Target, the bacterial UPF0102 protein A3F14_03155: MRPMDSQVIGKSAEAAACHFLETKGLRLLEKNYHCFYGEIDLIMQDLDDVVFVEVRQRSSKDYGNALESITKPKIKKLVKAATHFLQKKHWLYTINSRFDIIAIQASHGKTEVNWVKNAFWVDT

Starting design, a 69-residue minibinder: NLEKIREVRREILRLQEEWNRKMDEATAAYGKSAQADKEHDAIMAYYNKALLEKHIELRRLIREEAAAQ

Modelled complex:
């Protein structure tokens, strides 16, 4: 895997992930949400649920699954950012939410998508 | 019971607004620093718990009001 390919594929991977989820019936609420705690790649709506999506990319052979590449500090940042988003919208404790991971692997012009629903648990 | 529900809703809004103000004040005071991180975490911990407790109370009051009807 080349370092520069990771950056370029990352933006393409987010677009592919968003498109994939839209074909599954989810609606985009926001891309690249920024706050004090960090950034959330995609925020989607699945029926009555708000879905916070982390997009991960694999550009070579398996180095493990998407869950194994997410560190505890990253998870804590994502949870804090999601909490901030929900609180700003006055949705905290009034709307259901979850965290999903989309792992993207591009190979020979094909895109493979691995969608992990409820990828990690908010411990509150 | 309806007036209690209204009171708890007002408290929830006050807590949400106070949470936002406290976060902004901490960012203004400490910028992007380890101290700002500590302040934001403490603010979130306090207000997240306070909001959860109010939402639990609100849901109980709503159930009691519905059962009384």
């Amino acid at each position: 895997m080349r370092p520069m390919d990771s950056q370029v594929i990352g933006k393409s991977a987010e677009a592919a992930a968003c498109h994939f989820l839209e074909t599954k019936g989810l609606r985009l609420l926001e891309k690249n949400y920024h706050c004090f705690y960090g950034e959330i790649d995609l925020i989607m709506q699945d029926l009555d649920d708000v879905v916070f999506v982390e997009v991960r990319q694999r550009s070579s052979k398996d180095y493990g699954n998407a869950l194994e590449s997410i560190t505890k500090p990253k998870i804590k940042k994502l949870v804090k950012a999601a909490t901030h988003f929900l609180q700003k919208k006055h949705w905290l404790y009034t709307i259901n939410s979850r965290f999903d991971i989309i792992a993207i692997q591009a190979s020979h012009g094909k895109t493979e998508v691995n969608w992990v629903k409820n990828a990690f648990w908010v411990d509150t | 019971n309806l007036e209690k529900i209204r009171e708890v809703r007002r408290e929830i809004l006050r807590l949400q607004e106070e949470w936002n103000r406290k976060m902004d004040e901490a960012t203004a005071a400490y910028g992007k620093s380890a101290q700002a991180d500590k302040e934001h975490d403490a603010i979130m911990a306090y207000y997240n718990k306070a909001l959860l407790e109010k939402h639990i109370e609100l849901r109980r009051l709503i159930r009691e009001e519905a059962a009384a009807q």

The site on the target combines helical residues (K80, T83, H84, Q87, K88) with loop residues (F36, Y37, H90, L92, Y93, T94). The binder's first helix lies mainly against target Q87 and its neighbours, while its second runs from target F36 and Y37 past K80 to Y93.

Plausible as they may be, all structures and binding effects here are computed, not measured. Each variant is built on the best design so far, called the reference, and compared with it. Substitutions are always in the binder.

## Variant 1: H55→W + R59→M

Problem: Is H55→W + R59→M an upgrade?

Solution: No, it is a large predicted downgrade. In the reference's second helix, H55 rests against target Y93 and R59 hydrogen-bonds to that residue's backbone. The variant has no reliable bound structure. Methionine cannot replace arginine's hydrogen bond, and tryptophan may be too bulky, but their effects are not separated.

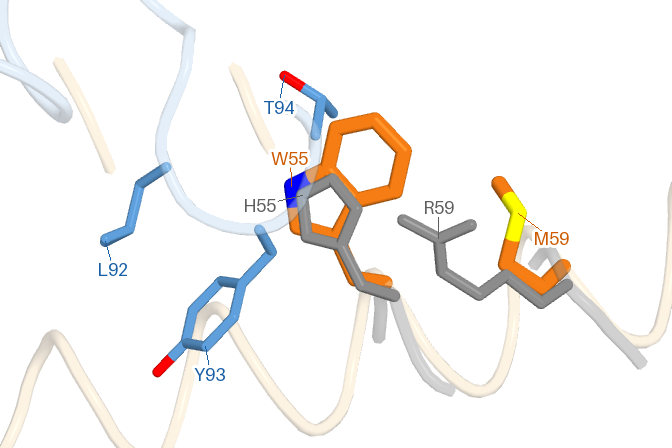
H55→W + R59→M near target L92, Y93 and T94, with old side chains in gray, new ones in orange and target residues in blue. These views use one predicted model apiece and draw its polar contacts as dashes; the text goes by what most predictions agree on, which may be fewer bonds.

## Variant 2: A36→G

Problem: In terms of binding, is A36→G an improvement or a regression?

Solution: A predicted improvement, and it becomes the reference. Binder A36, in the second helix, has no steady target contact, and glycine only grazes target F36. However, binder K32 and D37 now pack against that ring, while binder M23 leaves it. Removing the methyl group may let this end of the helix settle around target F36.

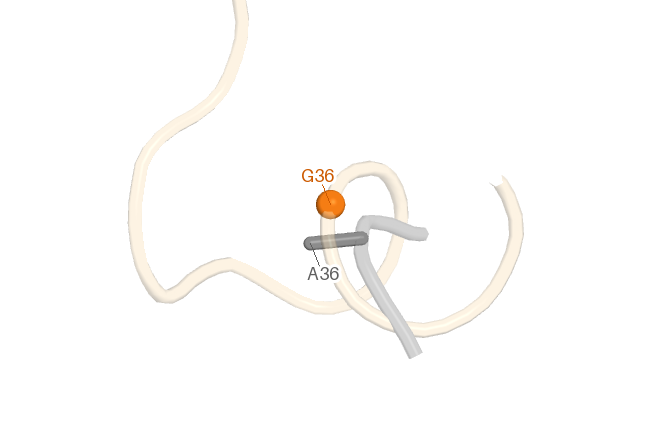
A36→G, with no target residue close enough to draw.

## Variant 3: M44→A

Problem: Is binding worse or better with M44→A?

Solution: Worse, as modelled. From the second helix, M44 reaches target Y37, K80 and T83, whereas alanine only brushes Y37. Binder M23 also loses target Y37, and a new salt bridge from binder D24 to target K88 does not compensate. The short side chain probably leaves a gap.

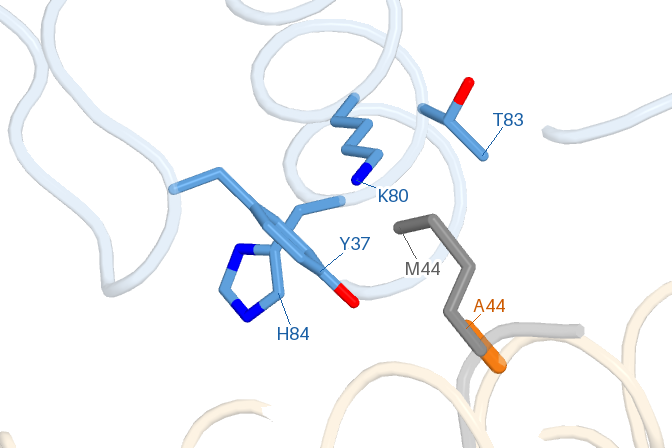
M44→A with target Y37, K80, T83 and H84.

## Variant 4: N20→H

Problem: After N20→H, does binding go down?

Solution: Yes, predicted binding falls sharply. N20, in the first helix, hydrogen-bonds to target Q87; histidine lies against target K88 instead. Other contacts shift too: binder W19 trades target L92 for H84, and binder M23 and H40 stop packing against target Y37. Despite new hydrogen bonds elsewhere, the ring appears to disturb the fit.

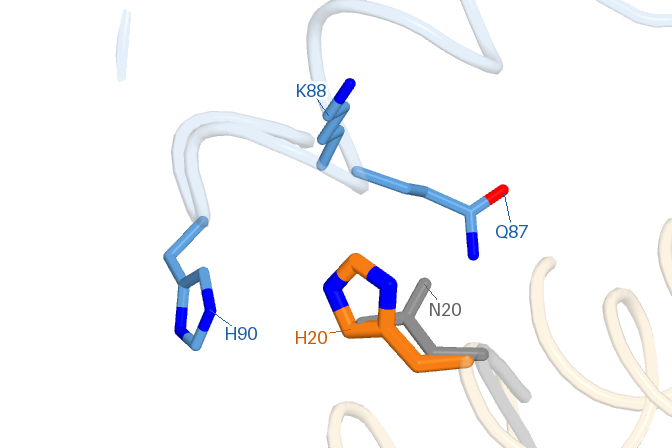
N20→H beside target Q87, K88 and H90.

## Variant 5: W19→L

Problem: Where does W19→L belong: stronger binder, weaker binder or no change?

Solution: It is predicted to be a much weaker binder. W19 extends from the first helix to target Q87 and L92, and with leucine no convincing complex emerges. Leucine is also hydrophobic, so the indole's size and flat shape probably matter.

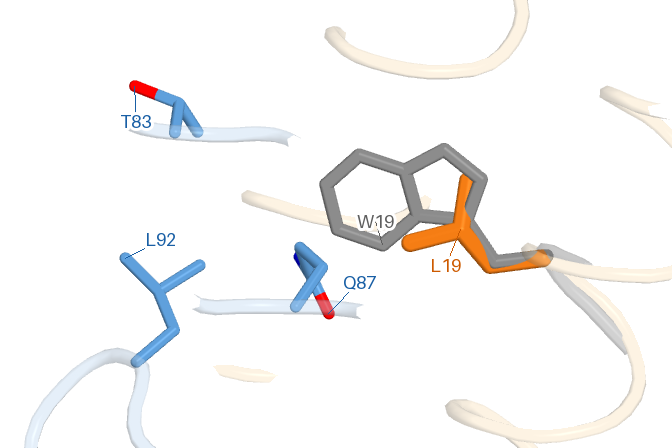
W19→L with target T83, Q87 and L92.

## Variant 6: N20→D

Problem: Does N20→D reduce affinity for the target?

Solution: No, computed affinity stays about level, and the reference keeps N20. Aspartate, similar in shape to asparagine, preserves the hydrogen bond to target Q87 and adds a salt bridge to target K88, while binder D37 loses target F36. The added charge pair brings no net gain, perhaps because water competes for it.

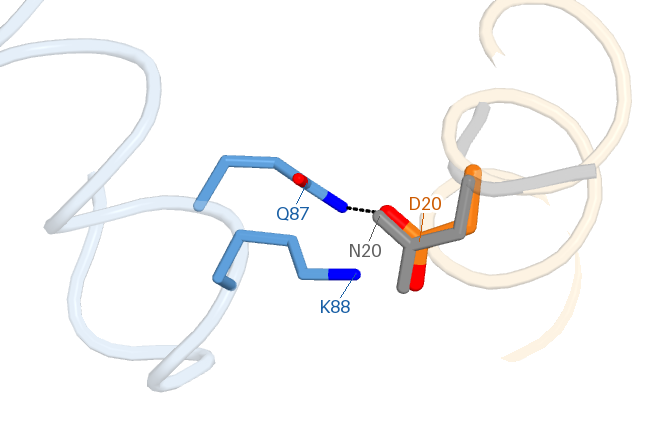
N20→D beside target Q87 and K88.

## Variant 7: N48→D

Problem: Does N48→D count as an upgrade?

Solution: No, the prediction is a downgrade. Both residues hydrogen-bond from the second helix to target Y93, so the contacts do not explain it. One possibility is that a charge is costly in these partly nonpolar surroundings.

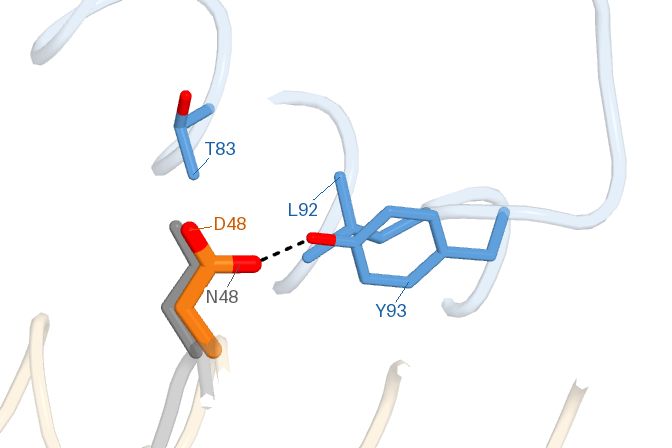
N48→D with target T83, L92 and Y93.

## Variant 8: Q16→M + W19→Y

Problem: Is Q16→M + W19→Y an improvement or a regression against the reference?

Solution: A large predicted regression. In the first helix, Q16 has a backbone hydrogen bond with target Q87 and leans on target H90, while W19 covers target Q87 and L92. The variant cannot be placed on the target with confidence. Losing the polar amide, shrinking the ring or both could be responsible.

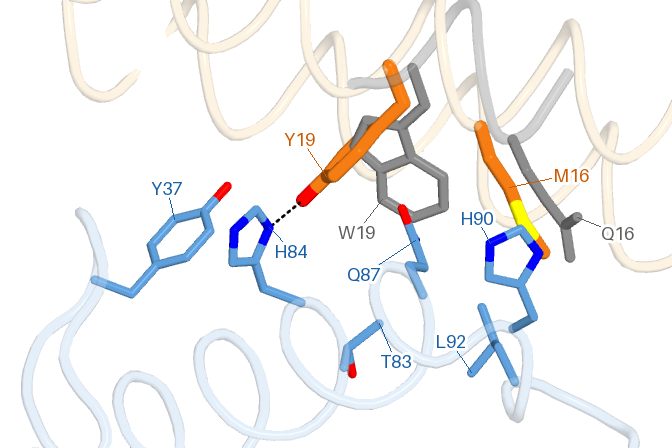
Q16→M + W19→Y with target Y37, T83, H84, Q87, H90 and L92.

## Variant 9: D37→V

Problem: Does D37→V make binding worse or better?

Solution: Worse, by prediction. Binder D37, early in the second helix, packs against target F36, and so does valine. Binder D41 even gains a hydrogen bond to target Y37, so the contacts leave the loss unexplained. Valine's branched side chain may suit the start of a helix less well than aspartate.

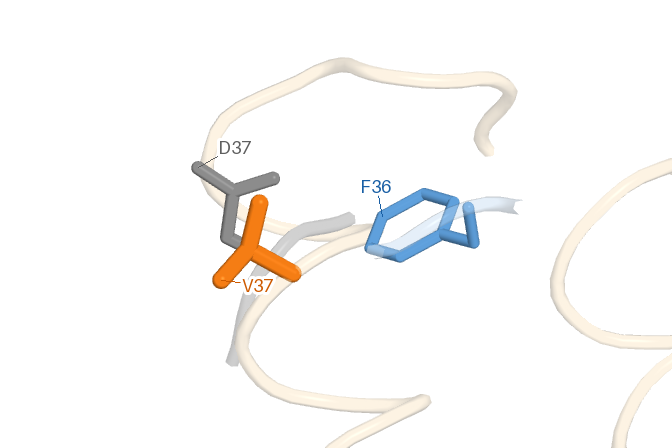
D37→V beside target F36.

## Variant 10: Q16→V

Problem: Does binding drop after Q16→V?

Solution: Yes, modelled binding drops steeply. Valine keeps the packing against target H90 but loses the backbone hydrogen bond with target Q87. A short, branched side chain may shift the first helix enough to break that link.

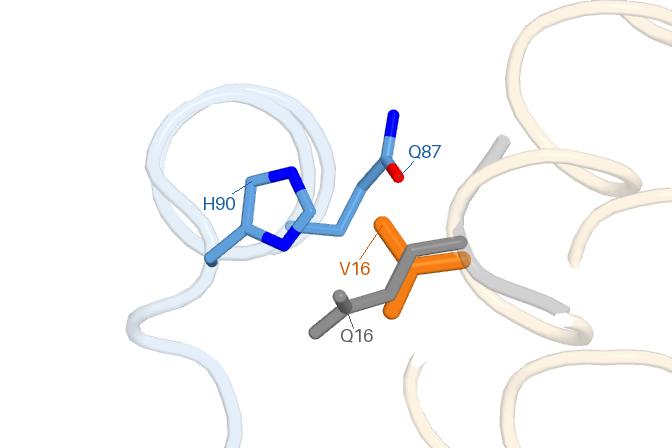
Q16→V with target Q87 and H90.

## Variant 11: N20→E + L52→A

Problem: Which bin takes N20→E + L52→A: stronger, weaker or unchanged?

Solution: Weaker, as computed. Glutamate loses the hydrogen bond from binder position 20 to target Q87 and hardly reaches target K88. In the second helix, A52 still meets target Y93, but L51 no longer does. Binder W19 moves from target L92 to H84 and K88, and binder M44 loses target K80, though binder Q16 gains a bond to the target Q87 backbone. Glutamate may be too long, but neither substitution is tested alone.

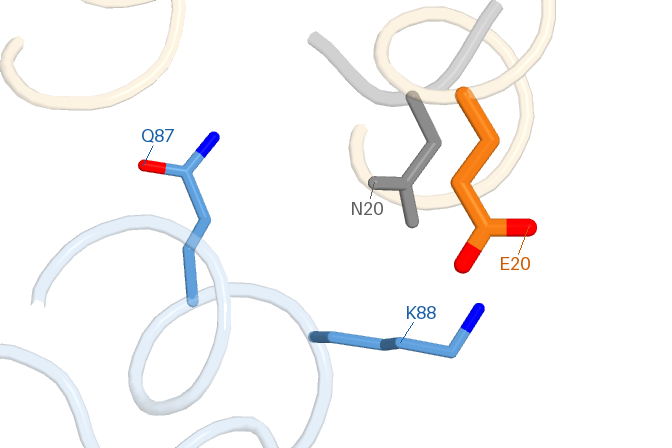
N20→E beside target Q87 and K88.

## Variant 12: H40→I

Problem: Does H40→I lower the binder's affinity?

Solution: Yes, expected affinity is lower. Like histidine, isoleucine packs from the second helix against target F36 and Y37 and has a backbone hydrogen bond with the latter. Binder D24 also gains a salt bridge to target K88. These contacts do not account for the decline, although a flat ring may fit the aromatic pair better.

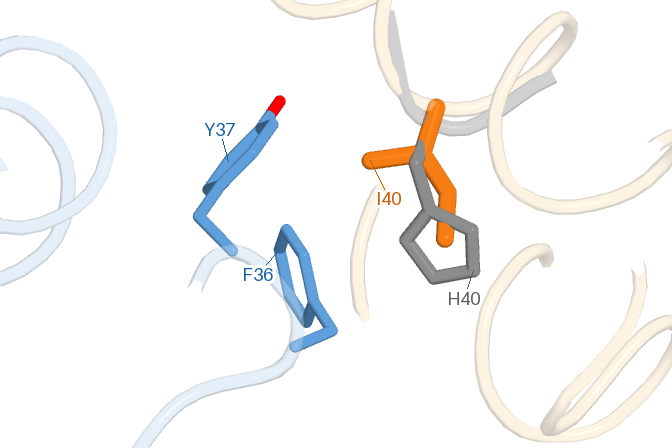
H40→I with target F36 and Y37.

## Variant 13: M44→S

Problem: Is M44→S an upgrade on the reference?

Solution: No, it is a modelled downgrade. Serine hydrogen-bonds to target Y37 but gives up methionine's packing against target Y37, K80 and T83. Together with the alanine result, this suggests that position 44 needs to fill space, and that a small polar group is no substitute.

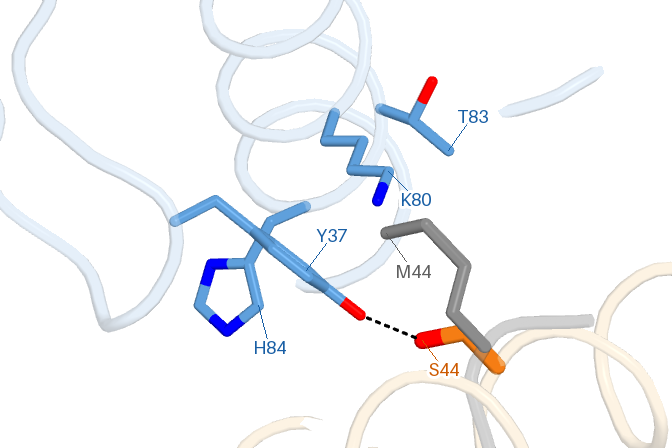
M44→S with target Y37, K80, T83 and H84.

## Variant 14: R14→A + N48→L

Problem: For binding, is R14→A + N48→L an improvement or a regression?

Solution: A computed improvement, and both substitutions join the reference. Position 14, in the first helix, has no steady target contact before or after. Binder N48 hydrogen-bonds to target Y93, whereas leucine has a backbone hydrogen bond with it and also nestles against target T83 and L92. That nonpolar packing is a plausible explanation, but alanine could also help by stabilizing its helix, so the credit belongs to the pair.

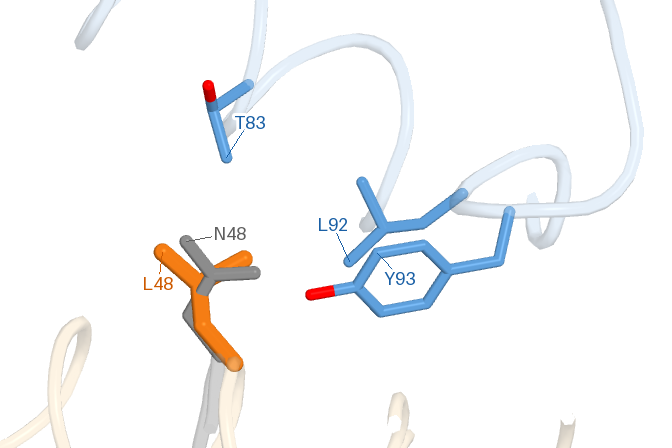
N48→L with target T83, L92 and Y93.

## Variant 15: R59→I

Problem: With R59→I, is binding worse or better?

Solution: Far worse, in the prediction. Binder R59 hydrogen-bonds to the backbone of target Y93, while isoleucine makes no lasting target contact. Arginine's reach and hydrogen-bond donors probably secure this end of the second helix, a reading that also fits the variant containing R59→M.

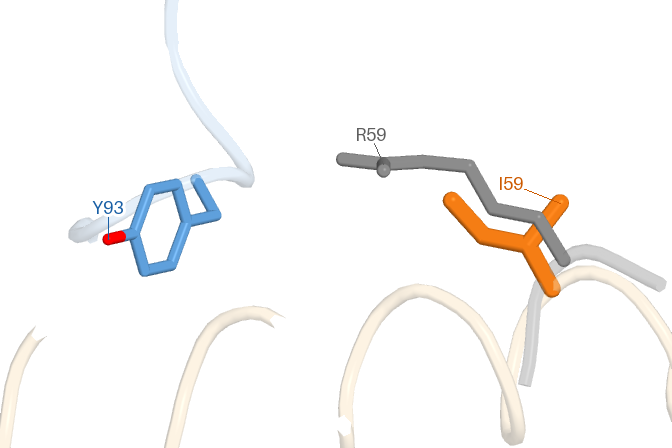
R59→I near target Y93.

## Variant 16: L48→V + L51→F

Problem: After L48→V + L51→F, does binding go down?

Solution: Yes, computed binding goes down a long way. Valine only skims target T83 and Y93, losing leucine's contact with target L92 and its backbone hydrogen bond. One helical turn along, F51 packs against target Y93 as L51 does. Binder Q16 also loses its backbone hydrogen bond with target Q87. Valine may be too short, phenylalanine too large, or both.

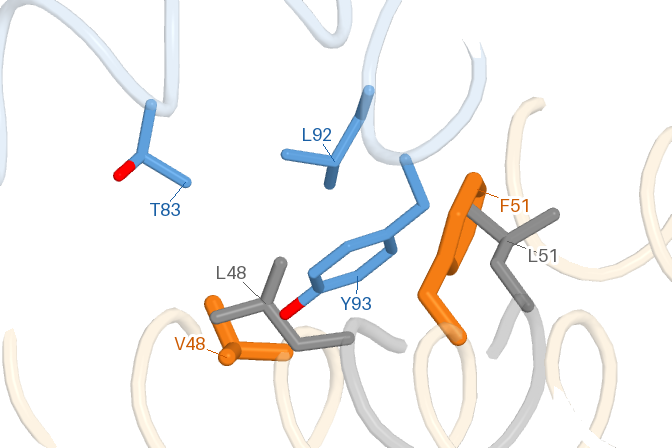
L48→V + L51→F with target T83, L92 and Y93.

## Variant 17: Q16→H

Problem: How should Q16→H be sorted: stronger binder, weaker binder or no change?

Solution: As a predicted stronger binder, which becomes the reference. Glutamine has a backbone hydrogen bond with target Q87, and both bonds to and rests on target H90. Histidine gives up the bond to H90, but hydrogen-bonds to the backbone and side chain of Q87 and packs against both target residues. Its ring seems to combine polar atoms with a flat packing surface, neither of which valine offers.

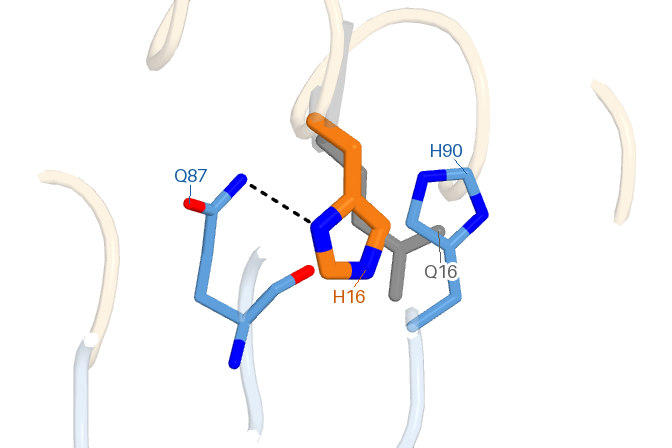
Q16→H with target Q87 and H90.

## Variant 18: D37→G + M44→A

Problem: Does D37→G + M44→A reduce affinity?

Solution: Yes, predicted affinity is greatly reduced. In the reference, binder D37 only lightly touches target F36, while binder M44 sits against target Y37, K80 and T83. The variant yields no dependable bound arrangement. M44→A alone is unfavorable on an earlier reference, and a glycine next to binder G36 may further loosen the helix.

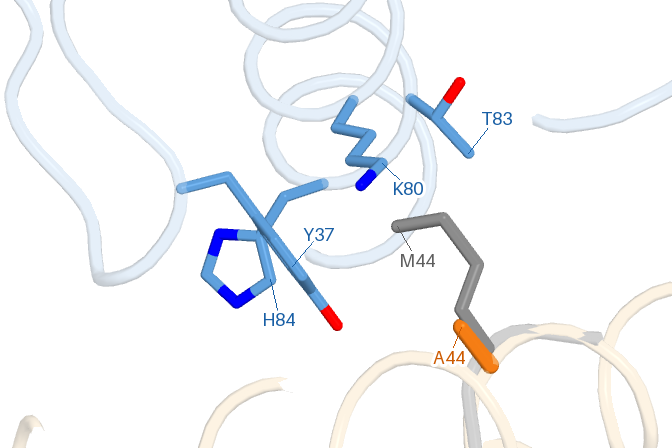
M44→A with target Y37, K80, T83 and H84, the variant laid onto the earlier design's pose.

## Variant 19: D41→M + L52→V

Problem: Is D41→M + L52→V an upgrade?

Solution: No, it is a severe predicted downgrade. In the reference's second helix, D41 forms a salt bridge with target K80, and L52 lies against target Y93. How the variant would sit on the target is uncertain. Methionine cannot form the salt bridge, and valine is shorter and less suited to helices than leucine, so either could contribute.

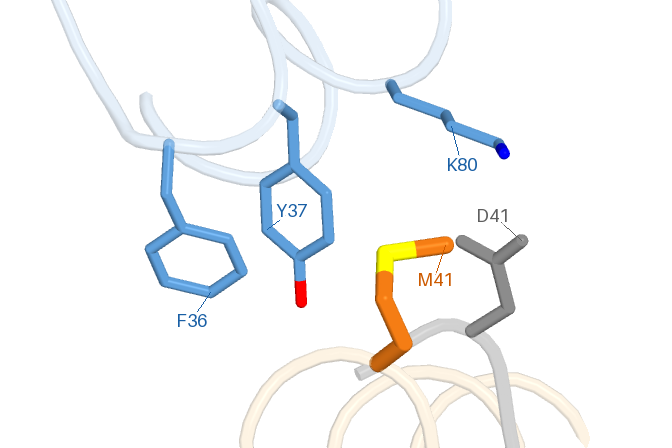
D41→M with target F36, Y37 and K80.

## What this target wants from a binder

The best design overall carries R14→A + Q16→H + A36→G + N48→L. It is predicted to bind far better than the starting design, and its interface is modelled with confidence.

Final design: NLEKIREVRREILALHEEWNRKMDEATAAYGKSAQGDKEHDAIMAYYLKALLEKHIELRRLIREEAAAQ

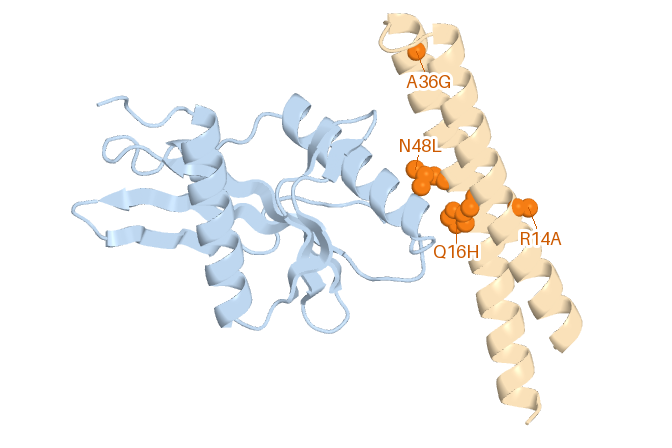
The whole final complex, with the target in pale blue, the binder in pale orange and side chains that differ from the start as orange spheres.

On the binder's first helix, the predictions favor a close fit around target Q87. That means a polar ring at position 16, tryptophan at 19 reaching target L92, and a short hydrogen-bonding side chain at 20, where asparagine and aspartate perform alike.

Along the second helix, they favor glycine at 36, aspartate at 37 and histidine at 40 near target F36 and Y37, then methionine at 44 against target Y37, K80 and T83. Arginine at 59 is preferred for reaching the backbone of target Y93. Leucine at 48, against target T83 and L92, also looks favorable, though it arrives together with R14→A. The salt bridge from binder D41 and the packing of binder L51, L52 and H55 around target Y93 are retained, but these positions are changed only in paired substitutions, so their individual worth is less certain.

The predictions disfavor shrinking binder positions 19 or 44, enlarging 20, placing a negative charge at 48, and putting valine at 16 or 37 or isoleucine at 40 or 59. On this surface, they favor preserving close packing and the hydrogen bonds to target Q87 and Y93 over simply adding another polar contact.